# A nanobody against a SinR family protein

The starting design is a nanobody modelled against a SinR family protein from the Rhizobium/Agrobacterium group.

Target: MAVFLVMLECEKVESYNRARKRIQPLVNCKLSGTTWLVEFDGDASELQQHLQEIILQNDSLFIAALNHDWASINMHLARRWLTEKRPTGPV

Starting nanobody: QVQLQESGGGLVQAGGSLRLSCAASGNTRLIFEVGWYRQAPGKEREFVAGIIRDRTDYADSVKGRFTISRDNAKNTVYLQMNSLKPEDTAVYYCAALTEYSNDLYWGQGTQVTVSS

A model of the two together, with the target as the first chain:
């Protein structure tokens, strides 16, 4: 299991609705209306494949693996999720 | 927590107009998305119109007939429904999504009935 930052920008509300439904079964922490931390058994490309059926031609998706070198200001839920529920030092 | 209350539903003849209101209370500054969904008898709840940040979006079936707007001073979102058709008959729900939740907050719904 690795942790990924997932950023999604959609034109249509229904695309966001499909994305939330696809992410909801995964261990996740929502950072904003467009951004999640997601735990996934695979690499970034495999996570992209898991999500790509919900993506329309004009939608944008960015996925990056999160390692131990992160920082935050005023993101208390994300910080708690990363430190209390996550393996220290992800791959 | 966000609480939503709809109003403005009713019975109207085809070709008529109605304006629905959705008053929001609670942590309203956290709202990322707010909008309207509807559910006709025996059908799934479907998207009608919404506001994400400062952009509007419409389902194809209502585009050009319905207009969504908001009054931030009143924490209220409106759905102006013009040129109503019998197929617009449904329970209309206001829904909101906060920046930090994957789940929508729902109002209790308001009935719109369009007679021919």
């Amino acid at each position: 299991m690795a942790v990924f930052l997932v950023m999604l920008e959609c034109e249509k509300v229904e695309s966001y609705n499909r994305a939330r439904k696809r992410i909801q079964p995964l261990v996740n922490c929502k950072l904003s209306g467009t951004t999640w931390l997601v735990e996934f058994d695979g690499d970034a490309s495999e996570l992209q494949q898991h999500l790509q059926e919900i993506i329309l031609q004009n939608d944008s998706l960015f996925i990056a693996a999160l390692n131990h070198d992160w920082a935050s200001i005023n993101m208390h839920l994300a910080r708690r999720w990363l430190t209390e529920k996550r393996p220290t030092g992800p791959v | 927590q966000v609480q939503l209350q709809e109003s403005g539903g009713g019975l109207v003849q085809a070709g008529g107009s109605l304006r629905l209101s959705c008053a929001a209370s609670g942590n309203t500054r956290l709202i990322f998305e707010v909008g309207w969904y509807r559910q006709a008898p025996g059908k799934e709840r479907e998207f009608v119109a919404g506001i994400i940040r400062d952009r509007t979006d419409y389902a194809d079936s209502v585009k050009g007939r319905f207009t969504i707007s908001r009054d931030n001073a009143k924490n209220t979102v409106y759905l102006q429904m013009n040129s109503l058709k019998p197929e617009d008959t449904a329970v209309y729900y206001c829904a909101a999504l906060t920046e930090y939740s994957n789940d929508l907050y729902w109002g209790q719904g308001t009935q719109v009935t369009v007679s021919s």

Numbering runs sequentially along each chain, without an antibody scheme. The nanobody sits across a target helix and a neighboring strand. Its Glu33, Tyr37, Phe47, Ile52 and Leu97 meet the helix between Val13 and Arg20. In CDR2, Asp57 forms a salt bridge with target Lys12. CDR3 follows the strand carrying target Lys30, while binder Phe32 rests on the loop beyond it, at Gly33 and Thr34.

All structures and effects on binding here are computed predictions, not measurements. Each design is made from the running best and compared with it.

## CDR1 and the strand-facing side of CDR3

Val34Ile/Ser101Asp versus the starting design: the predicted advantage goes to the variant. Binder position 34 has no steady target contact either way, and Asp101 keeps serine's backbone hydrogen bond to target Lys30. A carboxylate near that lysine may help, but no new salt bridge appears, and the one from binder Glu33 to target Arg20 is lost. The contacts leave the gain unexplained. Both substitutions are carried forward.

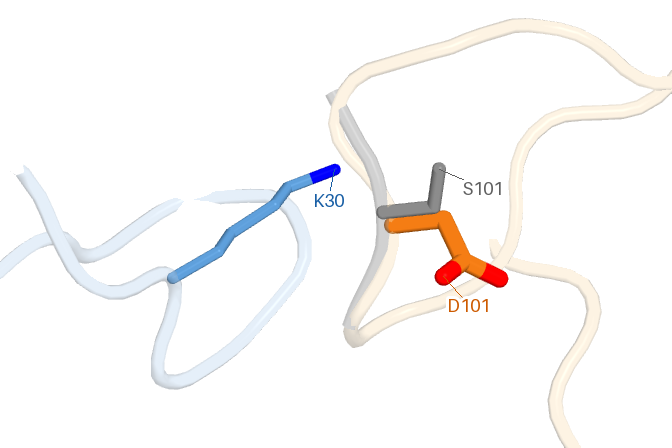
Ser101Asp near target Lys30, with the old side chain gray, the new one orange and target residues blue. In every panel, a dashed line is a polar contact in that particular model; the text goes by what most predictions agree on, which may be fewer bonds.

In our computational screen, Glu33Trp/Tyr100Lys is predicted to strengthen binding. Trp33 touches target Val13 as the glutamate did, and its ring plausibly suits that nonpolar neighbor better. Lys100 trades tyrosine's packing against target Leu31 for a hydrogen bond to its backbone. Binder Tyr37 also gains a hydrogen bond to target Glu14, though Glu99 loses its backbone pairing with target Gly33. Neither substitution can be credited alone, and both join the running best.

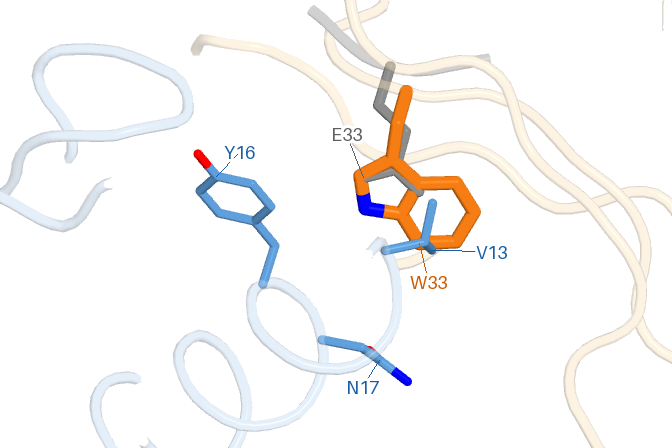
Glu33Trp with target Val13, Tyr16 and Asn17.

## CDR2 and the faces of the helix and loop

It seems that Arg53Leu/Arg55His, placed in the running best, is very unfavorable to predicted binding. Binder Arg53 had a salt bridge with target Glu9, and Arg55 hydrogen-bonded to the backbone of Cys10 and Glu11. The variant cannot be placed reliably, perhaps because this acidic stretch wants long, positive side chains.

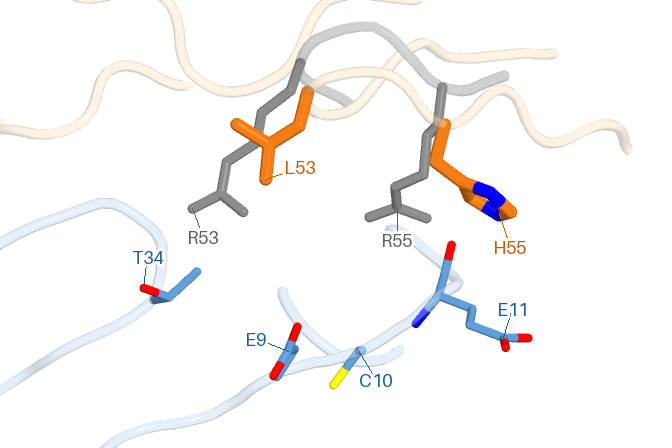
Arg55His and Arg53Leu with target Glu9, Cys10, Glu11 and Thr34.

All told, the Phe32Trp/Leu104Ser variant is expected to bind much more weakly. Trp32 keeps phenylalanine's contacts with target Tyr16 and Gly33 but loses Thr34. Ser104 gives up leucine's contact with target Arg20, and binder Leu97 leaves that arginine too. A poorer ring fit and an uncovered arginine stem could both contribute.

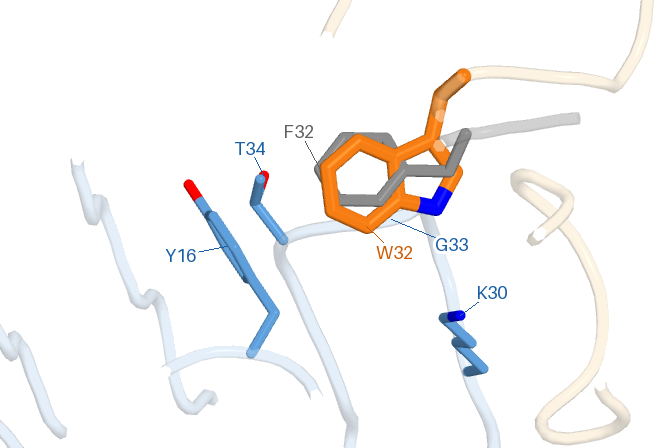
Phe32Trp with target Tyr16, Lys30, Gly33 and Thr34.

The computed verdict on Gly50Ile/Arg53Ser is greatly reduced binding. Binder Gly50 only grazes target Val13, so isoleucine may find no room there, while serine cannot replace the salt bridge from Arg53 to target Glu9. No dependable complex emerges to separate these explanations.

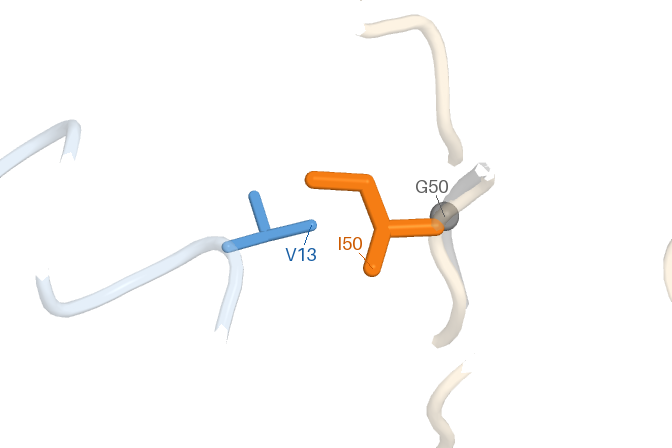
Gly50Ile beside target Val13, with the variant laid onto the earlier design's pose.

For Phe32His/Leu97Lys, the prediction is a large loss of affinity. Histidine puts a smaller, polar ring where Phe32 lay against target Tyr16, Gly33 and Thr34. Lysine brings positive charge where Leu97 touched target Arg20. Either could be unwelcome, and the binder's position becomes uncertain.

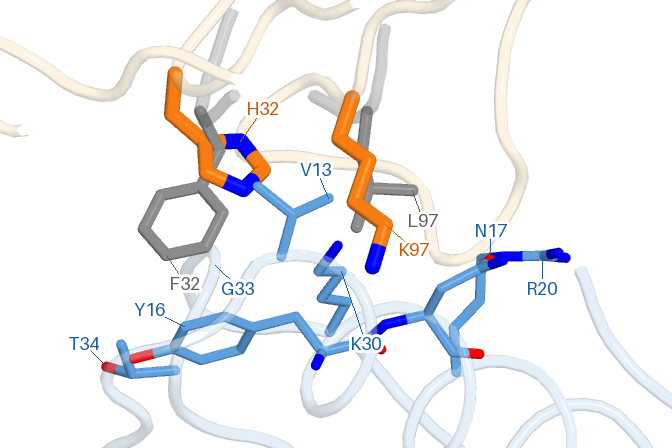
Phe32His and Leu97Lys, laid onto the earlier design's pose, with target residues including Tyr16, Arg20, Gly33 and Thr34.

Against the running best, Trp33Tyr/Leu104Phe is at a large predicted disadvantage. Tyr33 still touches target Val13, and Phe104 adds Asn17 to leucine's contact with Arg20. Elsewhere some contacts form, while binder Tyr37 and Ile52 lose their packing against target Glu14 and Lys12, respectively. These exchanges do not readily explain so large a drop.

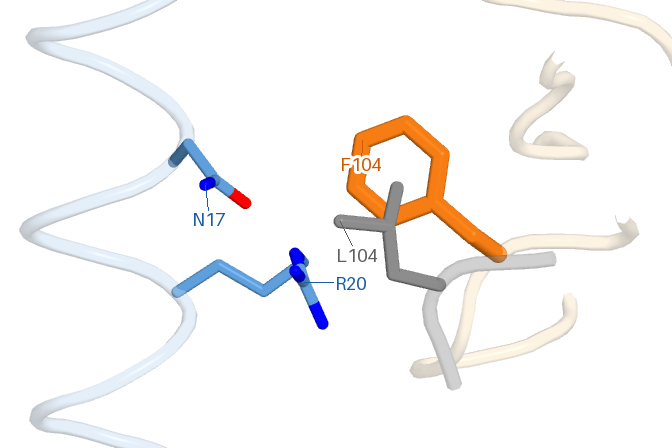
Leu104Phe with target Asn17 and Arg20.

Our screen predicts that Phe32Pro/Lys100Ser weakens binding severely. Proline removes the ring lying against target Tyr16 and the Gly33 loop, and may distort CDR1. Serine is probably too short to reach the backbone of target Leu31 as Lys100 did. No convincing arrangement is found.

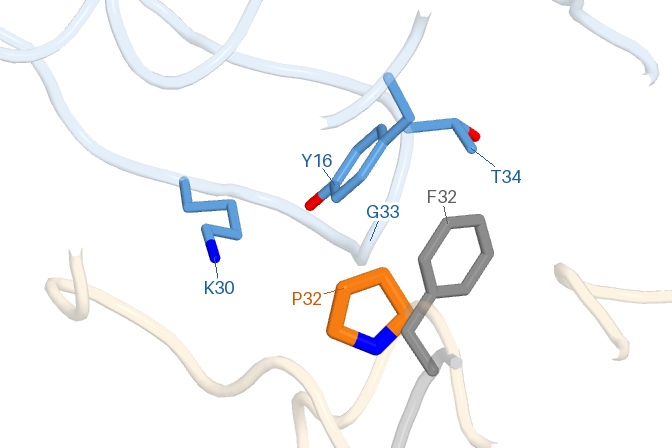
Phe32Pro with target Tyr16, Lys30, Gly33 and Thr34.

## CDR3 around target Arg20

Leu97Pro/Asn102Lys appears highly unfavorable to modelled binding. Binder Leu97 and Asn102 both touched target Arg20, and Asn102 also hydrogen-bonded to target Asn28 and Trp36. Proline may bend the base of CDR3, while lysine adds charge to an already basic neighborhood. The docking becomes unreliable.

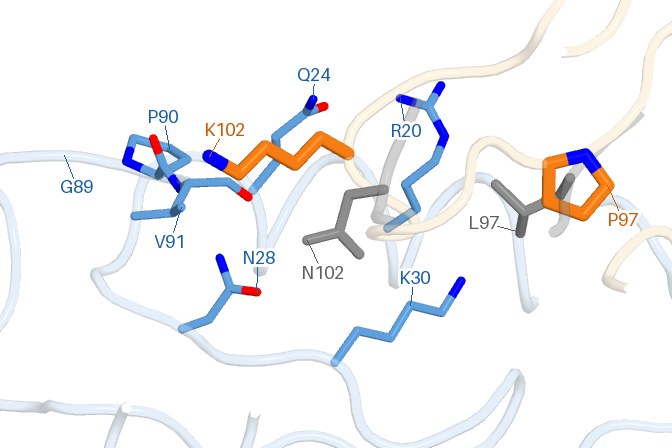
Asn102Lys and Leu97Pro, laid onto the earlier design's pose, with target residues including Arg20, Gln24, Asn28 and Lys30.

On balance, Asn102Pro/Leu104Asp is expected to bind far more weakly. The binder shifts, and Pro102 meets target Lys30, Leu31 and Leu77 without any of asparagine's hydrogen bonds. Asp104 replaces leucine's packing with salt bridges to target Arg20 and Lys30, but binder Ile52 leaves target Val13. The new charge pairs apparently do not compensate for what is lost.

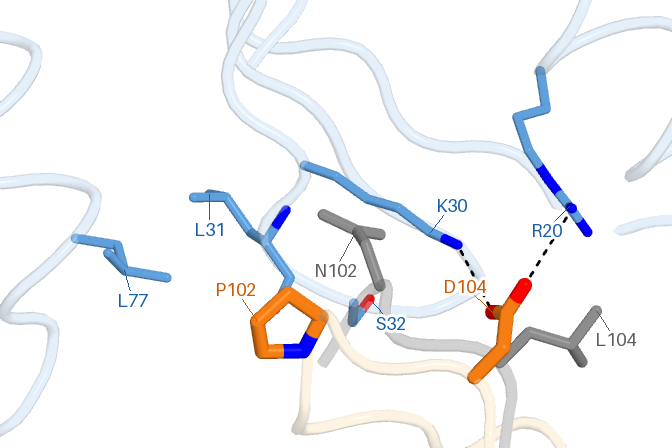
Asn102Pro and Leu104Asp with target Arg20, Lys30, Leu31, Ser32 and Leu77, the old binder laid onto the new pose.

## The Lys12–Val13 corner and the strand edge

The verdict on Trp33Gln/Ile52Leu is essentially unchanged predicted binding. Gln33 keeps the contact with target Val13 and adds a hydrogen bond to Asn17. Leu52 holds target Val13 and Tyr16, exchanging Lys12 for Cys10. Binder Arg55 gains a salt bridge with target Glu11, while Tyr37 loses Glu14. The trades seem to cancel, and the running best stays.

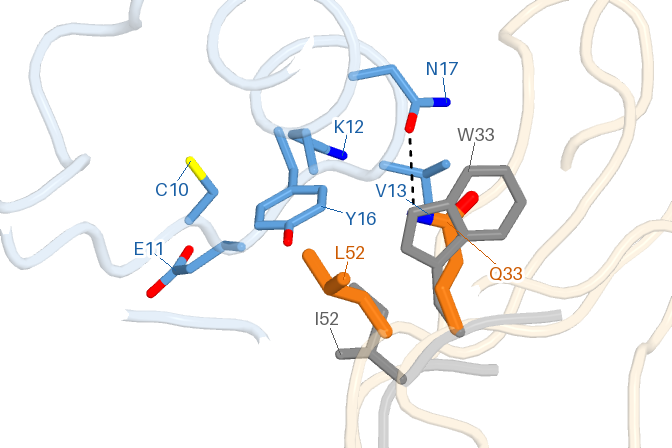
Ile52Leu and Trp33Gln with target Cys10 through Val13, Tyr16 and Asn17.

With Asp57Asn/Asp101Ser, predicted affinity falls steeply. Asparagine removes the charge that paired with target Lys12, and serine undoes the earlier substitution near target Lys30. The complex is no longer well defined. Since the starting design docked with Ser101, position 57 is the stronger suspect, although both charges may matter.

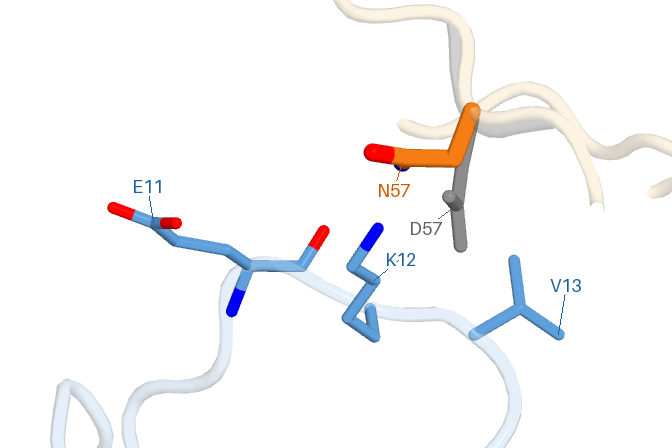
Asp57Asn with target Glu11, Lys12 and Val13, the variant laid onto the earlier design's pose.

Phe32Glu/Glu99Asn versus the running best: the prediction strongly favors the running best. Glutamate puts a charge where the phenyl ring covered target Tyr16 and the Gly33 loop. The shorter Asn99 may miss the hydrogen bond Glu99 made to the backbone of target Gly33. Both changes affect the same loop, and no trustworthy pose results.

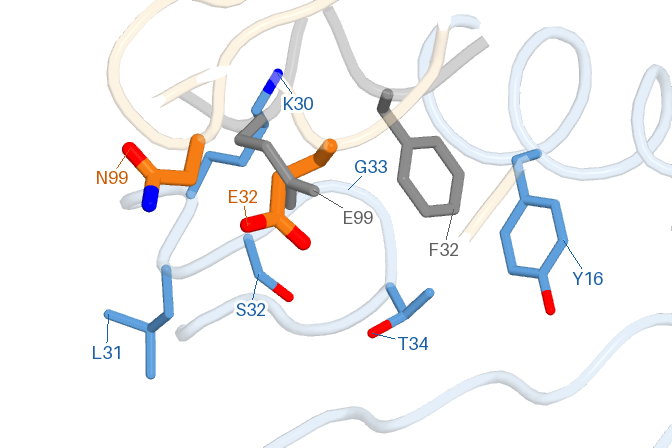
Phe32Glu and Glu99Asn with target Tyr16 and Lys30 through Thr34.

In the screen, Thr56Ile/Asn102Gln is predicted to strengthen binding. Neither residue at binder position 56 has a steady target contact. Gln102 keeps its backbone hydrogen bond to target Arg20 and the bond to Asn28, but drops the bond to Trp36 and the packing against Arg20 and Gln24. The contacts do not explain the gain, though isoleucine might steady the CDR2 strand. This becomes the running best.

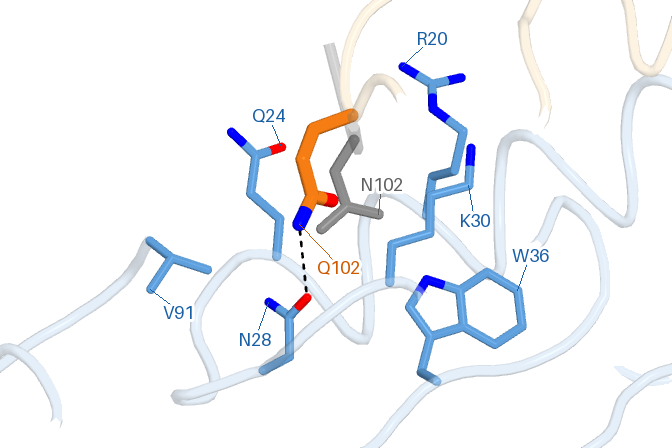
Asn102Gln with target Arg20, Gln24, Asn28, Lys30, Trp36 and Val91.

Placed in this running best, Phe32Trp/Gln102Val looks very unfavorable to predicted binding. Tryptophan enlarges the ring facing target Tyr16 and the Gly33 loop, and valine has no amide to offer target Asn28. With the binder's placement in doubt, either change could be responsible.

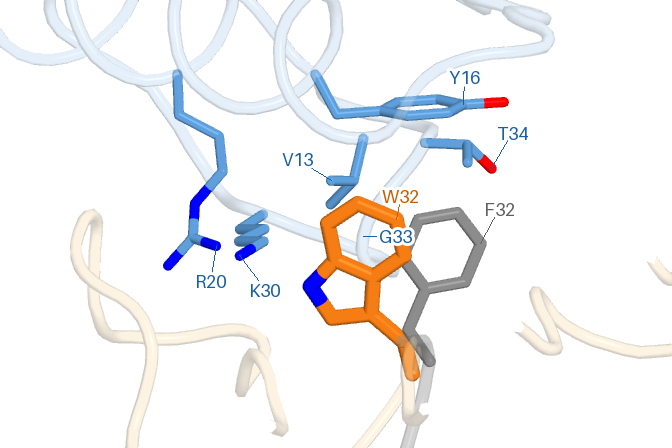
Phe32Trp with target Val13, Tyr16, Arg20, Lys30, Gly33 and Thr34.

All told, Phe32Tyr/Asp57Glu is modelled as binding much more weakly. These are conservative substitutions: a hydroxyl added to the ring by target Tyr16, and a methylene added to the acid that meets target Lys12 and the backbone of Val13. Yet no reliable complex forms, suggesting that at least one site needs a precise fit.

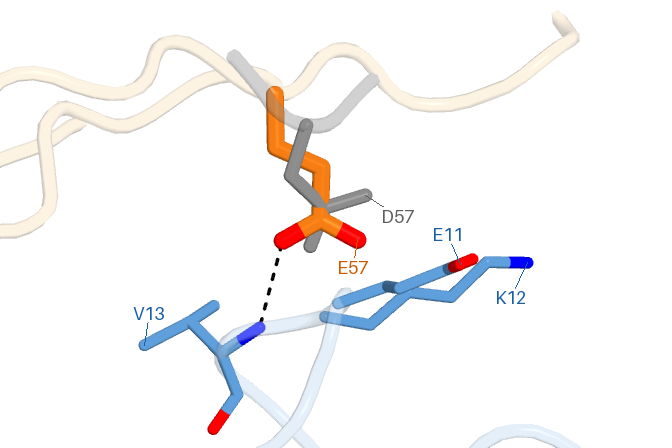
Asp57Glu with target Glu11, Lys12 and Val13.

The computed verdict on Asp57Leu/Leu104Tyr is sharply reduced binding. Leucine can make neither aspartate's salt bridge to target Lys12 nor its hydrogen bond to the Val13 backbone. Tyrosine brings bulk beside target Arg20, as phenylalanine did earlier. The pose is unresolved, and both changes are plausible causes.

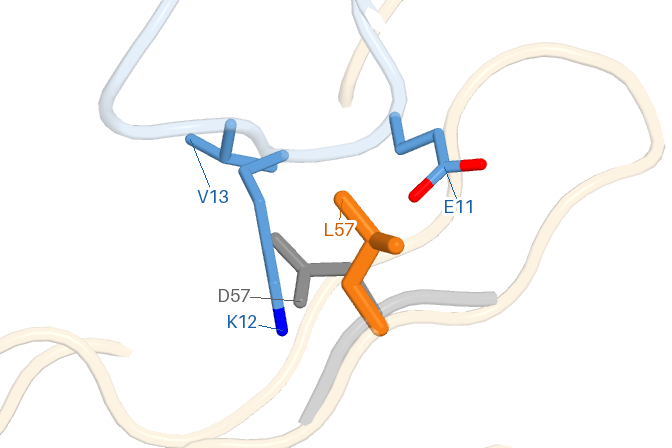
Asp57Leu with target Glu11, Lys12 and Val13, the variant laid onto the earlier design's pose.

For Glu99His/Asp101Lys, a large loss of affinity is predicted. Binder Glu99 hydrogen-bonded to the backbone of target Gly33, and Asp101 used its own backbone to bond with target Lys30. Removing both acids and setting a lysine near Lys30 probably makes CDR3 too positive, though the model is too uncertain to show this.

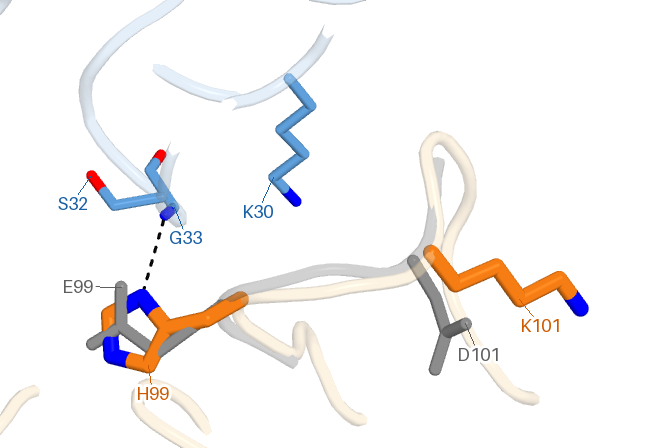
Glu99His and Asp101Lys with target Lys30, Ser32 and Gly33.

Set against the running best, Phe32Trp/Ile52Leu is predicted to fall far behind. Both original side chains touched target Tyr16, and the variant finds no secure placement. Leu52 was tolerated earlier alongside Gln33, whereas every design with Trp32 fares badly, so the larger ring is the likelier cause.

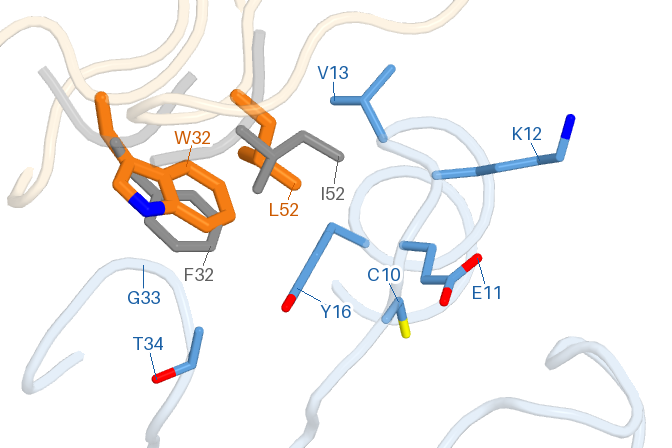
Phe32Trp and Ile52Leu with target Cys10 through Val13, Tyr16, Gly33 and Thr34.

## The whole interface

The best design overall carries Glu33Trp/Val34Ile/Thr56Ile/Tyr100Lys/Ser101Asp/Asn102Gln. Its interface is confidently modelled, and its predicted binding is far better than the starting design's.

Final nanobody: QVQLQESGGGLVQAGGSLRLSCAASGNTRLIFWIGWYRQAPGKEREFVAGIIRDRIDYADSVKGRFTISRDNAKNTVYLQMNSLKPEDTAVYYCAALTEKDQDLYWGQGTQVTVSS

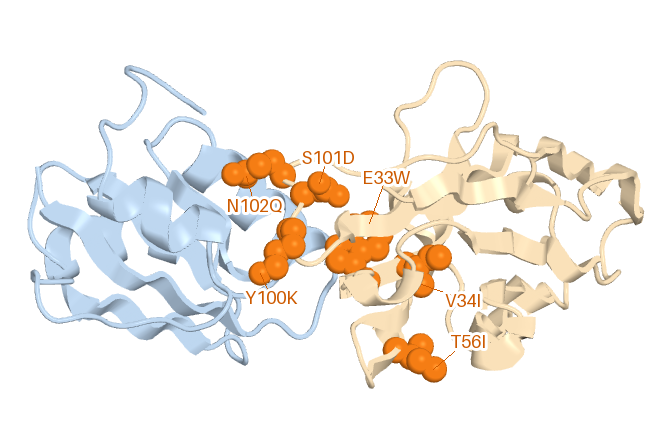
The final complex, target pale blue and binder pale orange, with side chains that differ from the start as orange spheres.

Every substitution came with a partner, so preferences at single positions remain inferences. Against the target helix, the predictions favor a largely nonpolar surface. Binder Trp33, Phe47 and Ile52 surround Val13, Leu97 and Leu104 lie against Arg20, and framework Tyr37 hydrogen-bonds to Glu14 and Asn17. Binder positions 33 and 52 allow some latitude, since glutamine and leucine together roughly hold their own. Position 32, against target Tyr16, Gly33 and Thr34, appears to want phenylalanine: every design replacing it falls far behind, even with another aromatic.

Around that surface, the predictions favor specific polar partners. These are a short acid at binder position 57 for target Lys12, an amide at 102 for Asn28, and an acid at 101 near Lys30. Binder Glu99 and Lys100 supply hydrogen bonds to the target backbone at Gly33 and Leu31. The CDR2 arginines, Arg53 and Arg55, also seem worth keeping.

The predictions argue against proline in the contacting loops, bulk at binder position 50, aromatic or small polar replacements for Leu104, and new lysines facing target Arg20 or Lys30. They favor preserving this fit over collecting extra contacts, since even new salt bridges can accompany a much poorer design.